# A helical minibinder against a DUF1778 domain protein

The surface covered by this binder was almost entirely helical, a stretch of aliphatic and aromatic side chains interspersed with charged ones. It belonged to a DUF1778 domain-containing protein from Alphaproteobacteria, and the 75-residue minibinder lay against it with two helices joined by a loop.

Target sequence: MSAVRRQRGLMATDAEWERVAQAAGASGMEISRYVVSRALAPDDLPREVLRRAIREALVLSKLEERRLREAGAGKAWEDACDAVDAWMDREGMLDRLTDPGAANRWKAAGAAIVPEDTP

Starting binder: MKEEDRKKLRKLFKELSEAFKSLREARKSREENGDDSEEANKKVISKLIKVIIILLQIYILLEEAEKEEEEEEES

Co-folded model of the target and the binder:
């Protein structure tokens, strides 16, 4: 209901504005939309980058598992999983990863650490 | 975030980028040579494990840095 946009003033040097305009163009956005979206973006850029890197690693892991199983080397995959589990145990990673506050921070950064009951 | 934590984070992300590059190079070499040997596959998996470990280290650094900030705000 309160989706009405209003004109707001902004002070910037010519050099600053040119950089903003170029970034907006590269993103395919109007300048005003780009500025607002960047200002409203979560302050957690490192977590957003990490989330994307985790997604890539998961995809590669699925591809490697499939390759090994199709070649009859599923045992090698299981051994690799065991090695990671052993490392996690030595480092106490399970306790650190199950912190409830972490799940909320990842949801706020757009990461889906723990699925919600609703879609 | 403290400057020390920022330096550690930057270093870990650089290491992450290098680990992903190494993984992609190993996968590409395996594909180009048509090499499906146990040694080639173990090399790729070792690089993948290194990526995963660095990801977890970054995650833990971010979470521990956040806890430190919360404790300082409460004291």
């Amino acid at each position: 209901m309160s989706a009405v946009r209003r004109q707001r003033g902004l002070m910037a040097t010519d050099a600053e504005w040119e950089r903003v305009a170029q970034a907006a163009g590269a993103s395919g956005m109007e300048i005003s939309r780009y500025v607002v979206s960047r200002a409203l973006a979560p302050d957690d850029l490192p977590r957003e980058v990490l989330r994307r890197a985790i997604r890539e690693a998961l995809v590669l892991s699925k591809l490697e598992e499939r390759r090994l199983r199709e070649a009859g080397a599923g045992k090698a995959w299981e051994d690799a999983c065991d090695a990671v589990d052993a490392w996690m145990d030595r480092e106490g990673m399970l306790d650190r990863l199950t912190d409830p506050g972490a799940a909320n921070r990842w949801k706020a950064a757009g990461a889906a650490i723990v699925p919600e009951d609703t879609p | 975030m403290k400057e020390e934590d920022r330096k550690k984070l930057r270093k870990l992300f650089k290491e992450l980028s290098e680990a992903f590059k190494s993984l992609r190079e190993a996968r590409k070499s395996r594909e180009e040579n048509g090499d499906d040997s146990e040694e080639a596959n173990k090399k790729v998996i070792s690089k993948l494990i290194k990526v995963i470990i660095i990801l977890l280290q970054i995650y833990i650094l971010l979470e521990e840095a956040e806890k430190e900030e919360e404790e300082e705000e409460e004291s």

Nothing here was measured: every structure and every effect on binding is a prediction. Each design was made from the best one so far, called the template, and compared with it. All mutations were in the binder.

## F20W

The predicted interaction with the target suffered with F20W. In the binder's first helix, F20 had rested against target A53, E56 and A57. Tryptophan reached L60 but gave up A53, so the larger ring may have fitted less well over the small alanines.

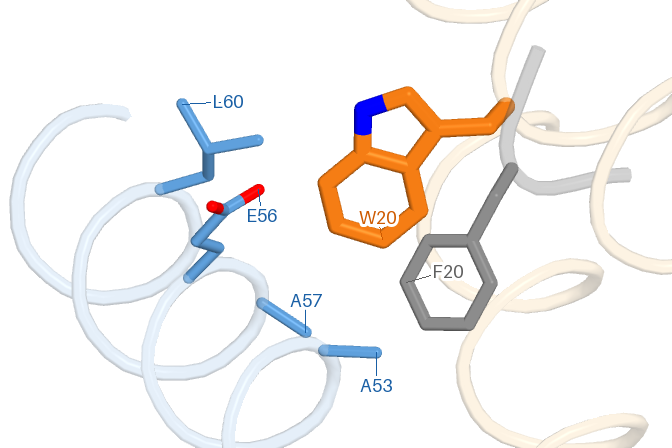
F20W with target A53, E56, A57 and L60; in the close-ups, the old side chain is gray, the new one orange and target residues blue. Throughout, dashed lines are the polar contacts of just the one model drawn; the text counts only contacts that most of the models share.

## F13D+F20S+E66S+E70K

For F13D+F20S+E66S+E70K, predicted binding worsened greatly. The complex could not be modelled reliably, leaving the new contacts unknown. The mutations removed the rings that had covered target P46, V49, A53 and A57, along with the glutamates beside target R105. Any of these losses could have contributed.

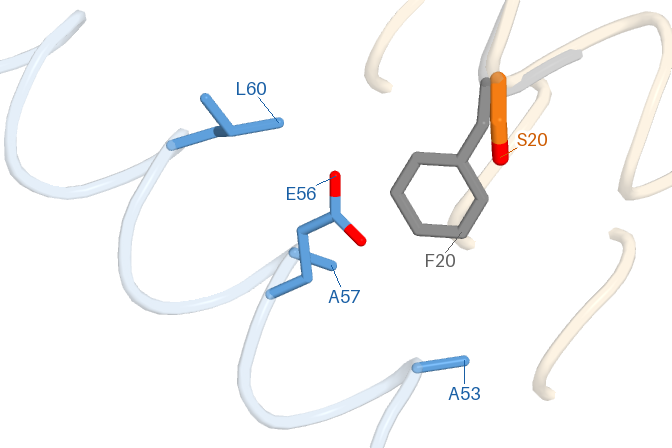
F20S with target A53, E56, A57 and L60, the variant laid onto the earlier design's pose.

## L62E

With L62E, the binder likely ranked below the template. L62, in the second helix, had nestled against target P46 and R47 and made a backbone hydrogen bond with R47. Glutamate only grazed them, and binder L55 lost contact with target L50. Despite the nearby arginine, this spot apparently suited a nonpolar side chain better than an acid.

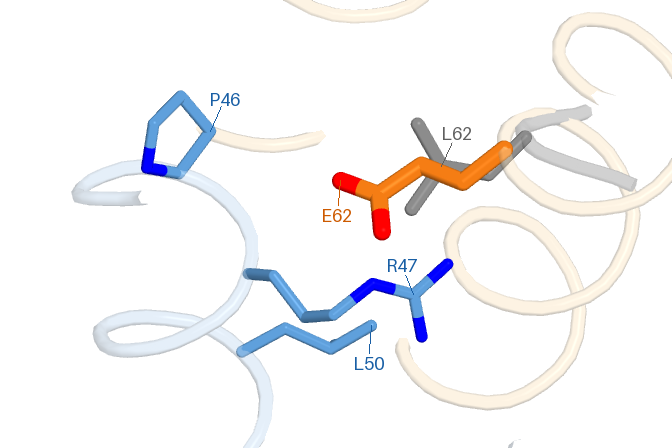
L62E with target P46, R47 and L50.

## L56Y

Predicted binding by the L56Y variant surpassed that of the template. Leucine, in the second helix, had touched target W87, M88 and L97. Tyrosine kept W87, reached E91 and M93, and hydrogen-bonded to the backbone of E91. A ring tipped with a hydroxyl can cover nonpolar surface while satisfying a polar group, which plausibly explains the gain. This design became the template.

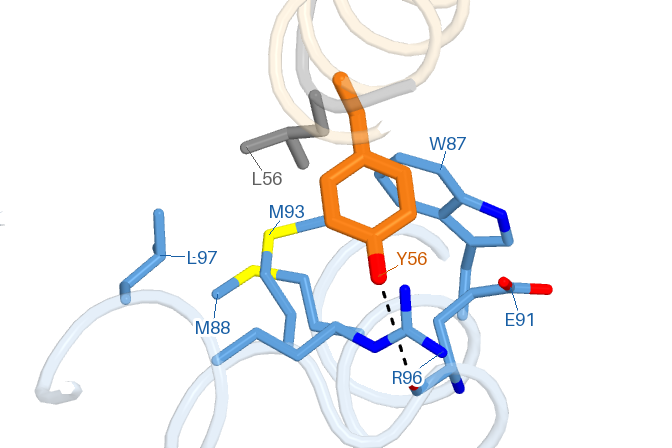
L56Y with target W87, M88, E91, M93, R96 and L97.

## L55F+E64Q

Set against the template, L55F+E64Q was predicted to bind far less well. F55 kept leucine's contacts with target L50, A53 and I54 and added W106, while binder position 64 lost a marginal contact with target R96. Meanwhile, binder L9 and F13 left target P46 for A109. The bulkier ring may have displaced the first helix, though neither mutation was tested alone.

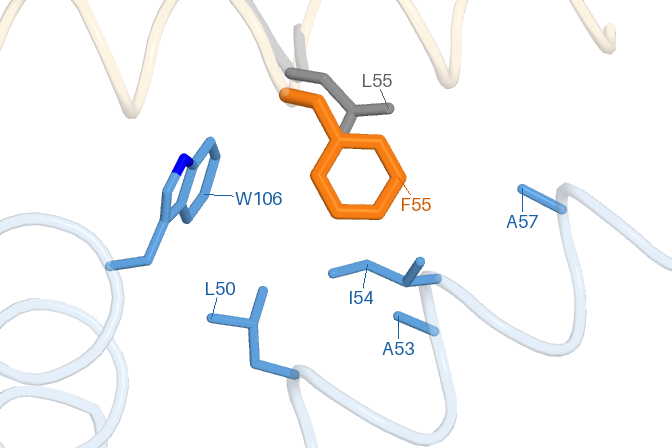
L55F with target L50, A53, I54, A57 and W106, the old binder laid onto the new pose.

## F13G

The modelled interaction suffered badly with F13G. Glycine kept none of phenylalanine's hold on target P46 and V49, and farther along the helix the salt bridge from binder R24 to target E56 disappeared. The ring probably anchored this helix, although glycine's tendency to destabilize helices may also have mattered.

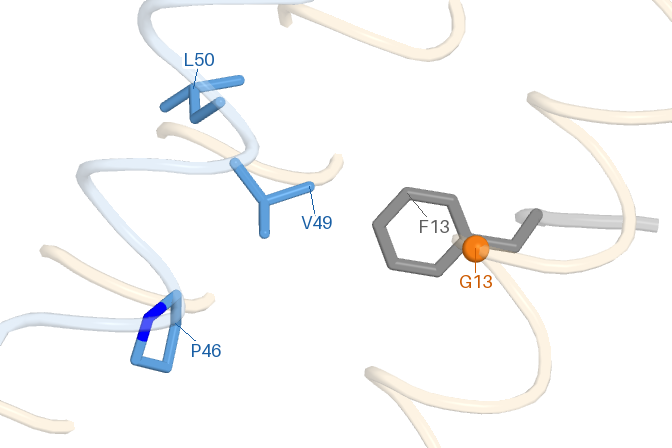
F13G with target P46, V49 and L50.

## F13I+F20Y+L48Q+Y59V

With F13I+F20Y+L48Q+Y59V, predicted binding deteriorated sharply, and no dependable placement of the binder emerged. Besides altering both phenylalanines of the first helix, the design replaced L48, which had touched target S61 and W77. It also removed Y59, which had lain against target L97 and W106 and hydrogen-bonded to the backbone of R96. The individual effects could not be separated.

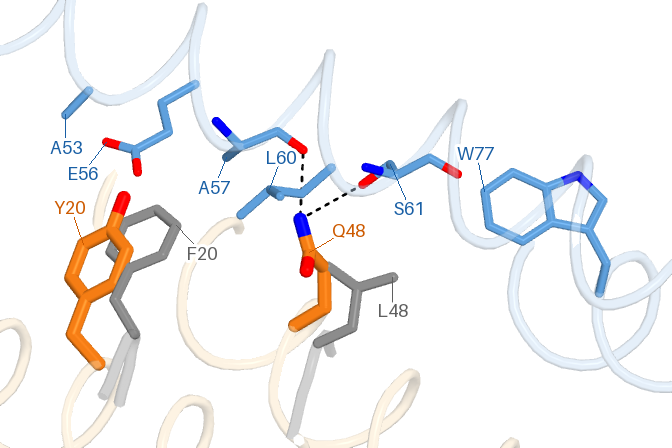
F20Y and L48Q with target A53, E56, A57, L60, S61 and W77.

## E73A

With E73A, the binder likely ranked alongside the template, which was kept. Near the binder's C-terminus, neither glutamate nor alanine made lasting contact with the target.

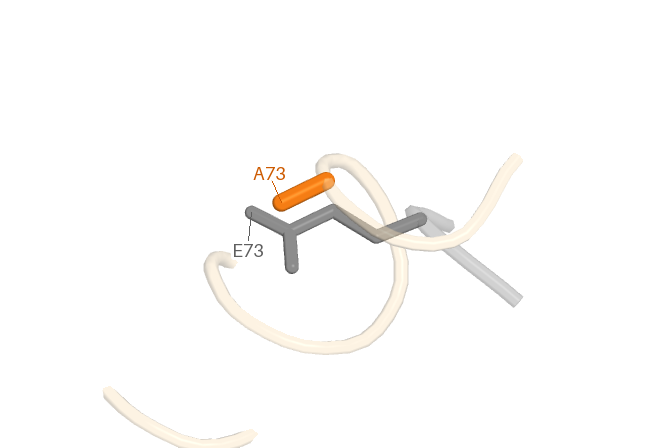
E73A, with no target residue close enough to be drawn.

## E63D

Predicted binding by the E63D variant resembled that of the template. E63 had formed salt bridges with target R47 and R105 and touched A102, but it also sat near the like-charged D99. The shorter aspartate retained only the R105 bridge, so lost attraction may have been offset by less repulsion. The template kept glutamate.

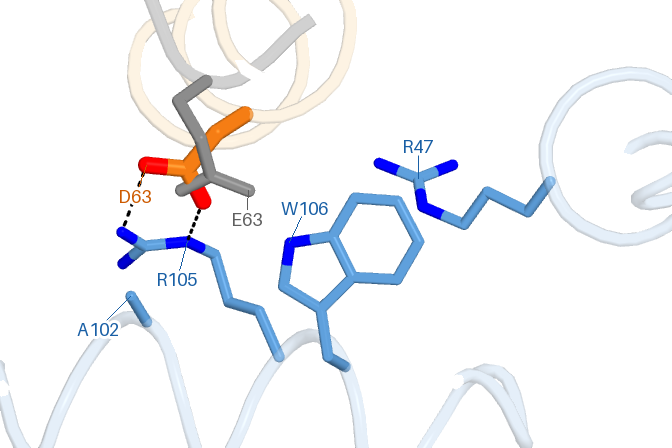
E63D with target R47, A102, R105 and W106.

## L48N+L62Y

Compared with the template, L48N+L62Y was far inferior in predicted binding, and its position on the target was uncertain. A small polar amide replaced the leucine beside target S61 and W77, and a bulky ring replaced the leucine beside P46 and R47. Either could have spoiled the fit.

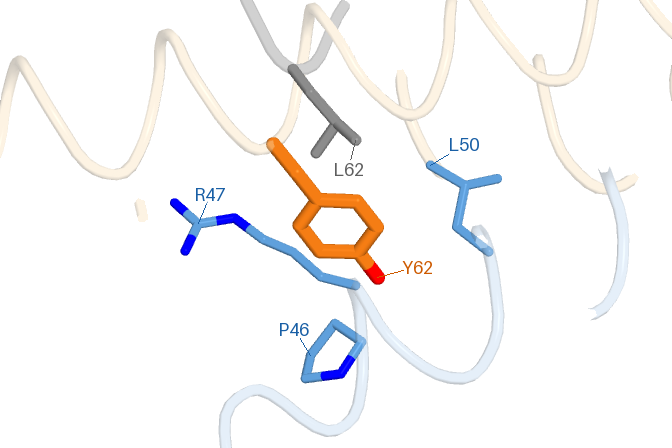
L62Y with target P46, R47 and L50.

## R10E

The predicted interaction was essentially unaffected by R10E. Neither side chain at this first-helix position engaged the target consistently, which probably explains why reversing the charge was tolerated. The mutation was not retained.

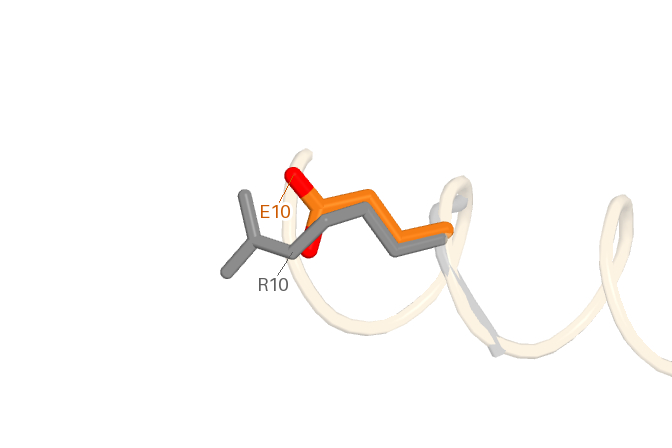
R10E, the old binder laid onto the new pose, with no target residue close enough to be drawn.

## F20Y+L48F+Y59I+E66D

For F20Y+L48F+Y59I+E66D, computed binding fell steeply. Y20 hydrogen-bonded to the target backbone at A53 and A57, and D66 gained a salt bridge with target R47. However, F48 left target W77 for A57 and L60, and I59 touched only L50, giving up tyrosine's contacts with R96, L97 and W106. The new polar bonds apparently could not compensate for what the combination lost.

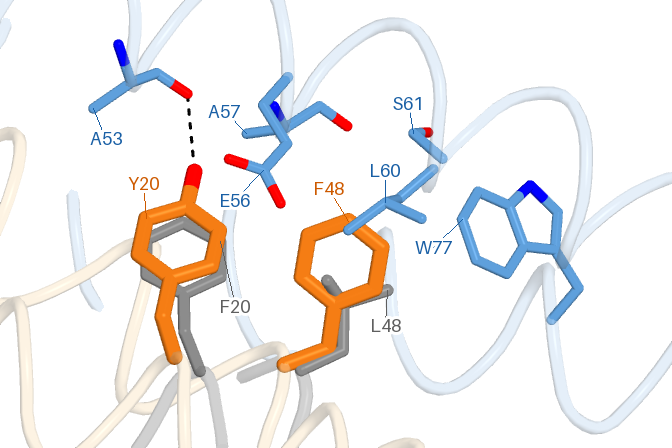
F20Y and L48F with target A53, E56, A57, L60, S61 and W77.

## I53K+L55I

With I53K+L55I, the binder likely ranked above the template. Both second-helix positions kept their partners: K53 lay against target W87, and I55 against L50, A53 and I54. Lysine's long chain and positive charge can suit a tryptophan ring, but the unchanged contacts did not explain the gain or single out either mutation. Both entered the template.

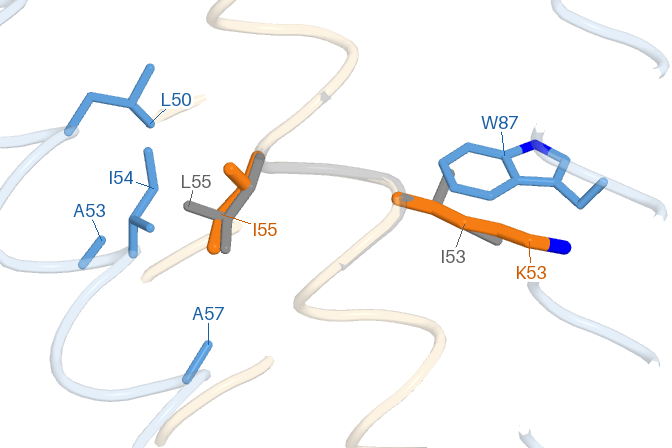
L55I and I53K with target L50, A53, I54, A57 and W87.

## F13Y+R30E

Predicted binding by the F13Y+R30E variant trailed that of the template. Y13 kept target P46 and V49, added L50 and hydrogen-bonded to the target backbone. R30 had paired with target E64 while lying near R67; E30 instead paired with R67 and faced a like charge in E64. Binder E31 also lost its bridge to R67. The rearranged charges or the added hydroxyl could have been responsible.

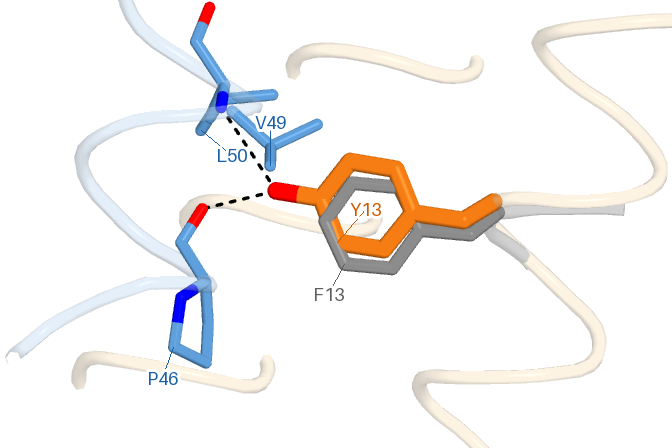
F13Y with target P46, V49 and L50.

## F20V+I49F+I58F+E70D

Set against the template, F20V+I49F+I58F+E70D was predicted to be much the weaker binder. V20 lost target A53 and L60 and only brushed E56, while D70 came faintly into contact with R105. F49 added target W87 and F58 added P46 and V49, but binder F13 lost P46 and binder L62 lost its hydrogen bond with R47. Added bulk may have crowded out existing contacts while valine left a gap.

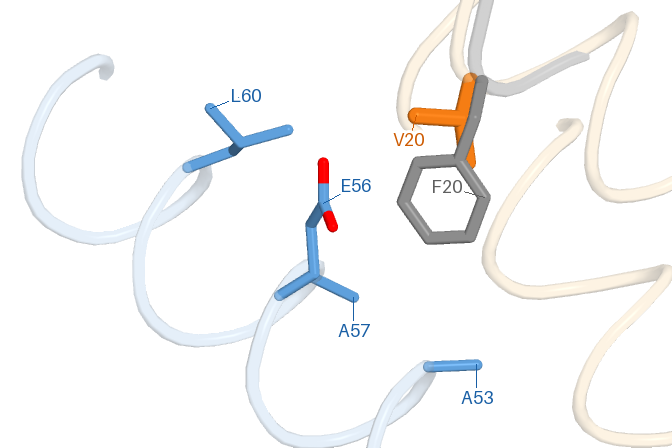
F20V with target A53, E56, A57 and L60.

## V44A+E63D

The modelled interaction changed little with V44A+E63D. Alanine, like valine, only skimmed target E64, and binder position 63 exchanged a salt bridge with target R47 for one with R105. Either acid again seemed adequate there. The template stayed as it was.

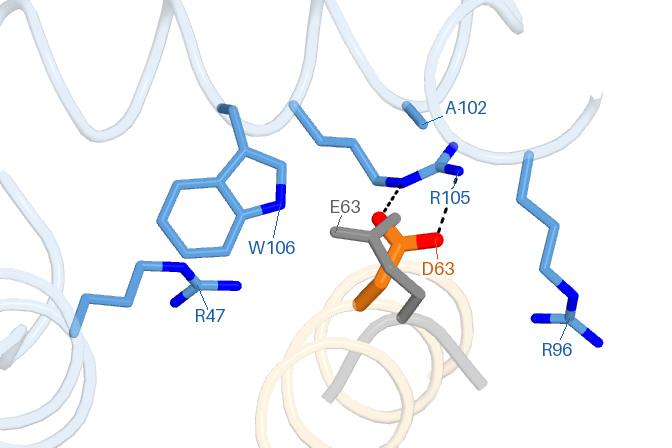
E63D with target R47, R96, A102, R105 and W106.

## R24Y+E25A+D36N+I45L

For R24Y+E25A+D36N+I45L, predicted binding improved. Y24 replaced a salt bridge to target E56 with a hydrogen bond and also lay against E56 and L60. L45 added target W77 to isoleucine's contacts with L68, A76 and A80. In the loop, N36 gave up a bridge to target R67, while position 25 stayed clear of the target. Broader nonpolar contact may have outweighed the lost ion pairs, though no mutation was isolated. All four were kept.

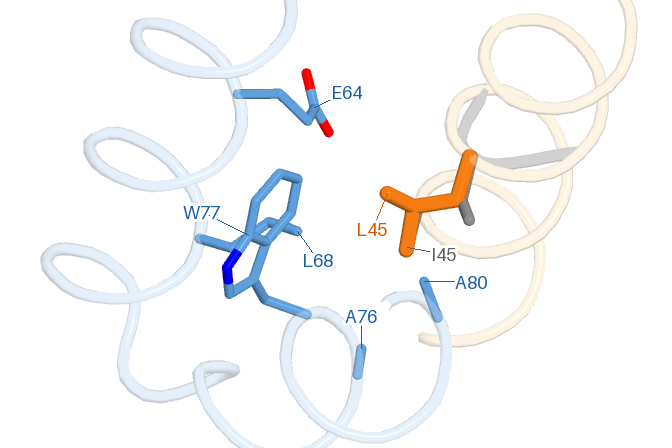
I45L with target E64, L68, A76, W77 and A80.

## The final design

The best design overall carried R24Y+E25A+D36N+I45L+I53K+L55I+L56Y. Its interface was modelled with confidence, and it was predicted to bind far better than the starting binder.

Final binder: MKEEDRKKLRKLFKELSEAFKSLYAARKSREENGDNSEEANKKVLSKLIKVIKIIYQIYILLEEAEKEEEEEEES

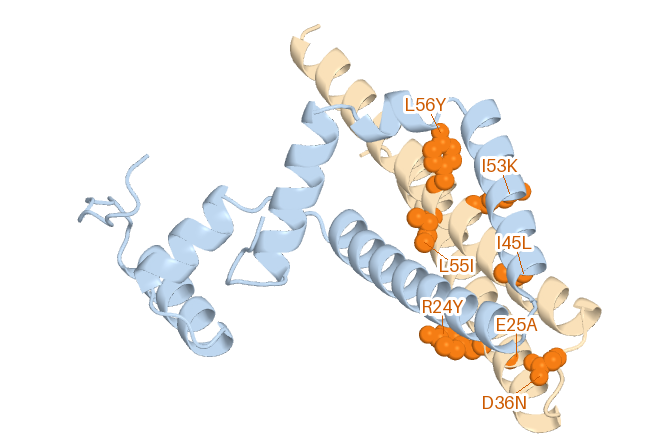
The final complex, with the target pale blue, the binder pale orange and side chains that differ from the start as orange spheres.

## What this target wants from a binder

The predictions favored well-fitted nonpolar side chains along both helices. Single mutations gave the clearest evidence: phenylalanine at binder position 13 over target P46 and V49, phenylalanine rather than tryptophan at 20 beside A53, leucine at 62 against P46 and R47, and tyrosine at 56 against W87, E91 and M93.

Combined mutations gave more tentative support to binder Y24 beside target E56 and L60, L45 beside W77, K53 against W87 and I55 against L50. They also argued for keeping binder L48 and Y59, which were only ever replaced in designs that fared much worse. Either acid served at binder position 63, near the target's arginines, and positions 10 and 73 tolerated the changes tried.

The predictions disfavored stripping the side chain from binder position 13 or putting an acid at 62. They also suggested caution with larger rings at 20, 55 and 58, where new contacts came with losses elsewhere in the interface.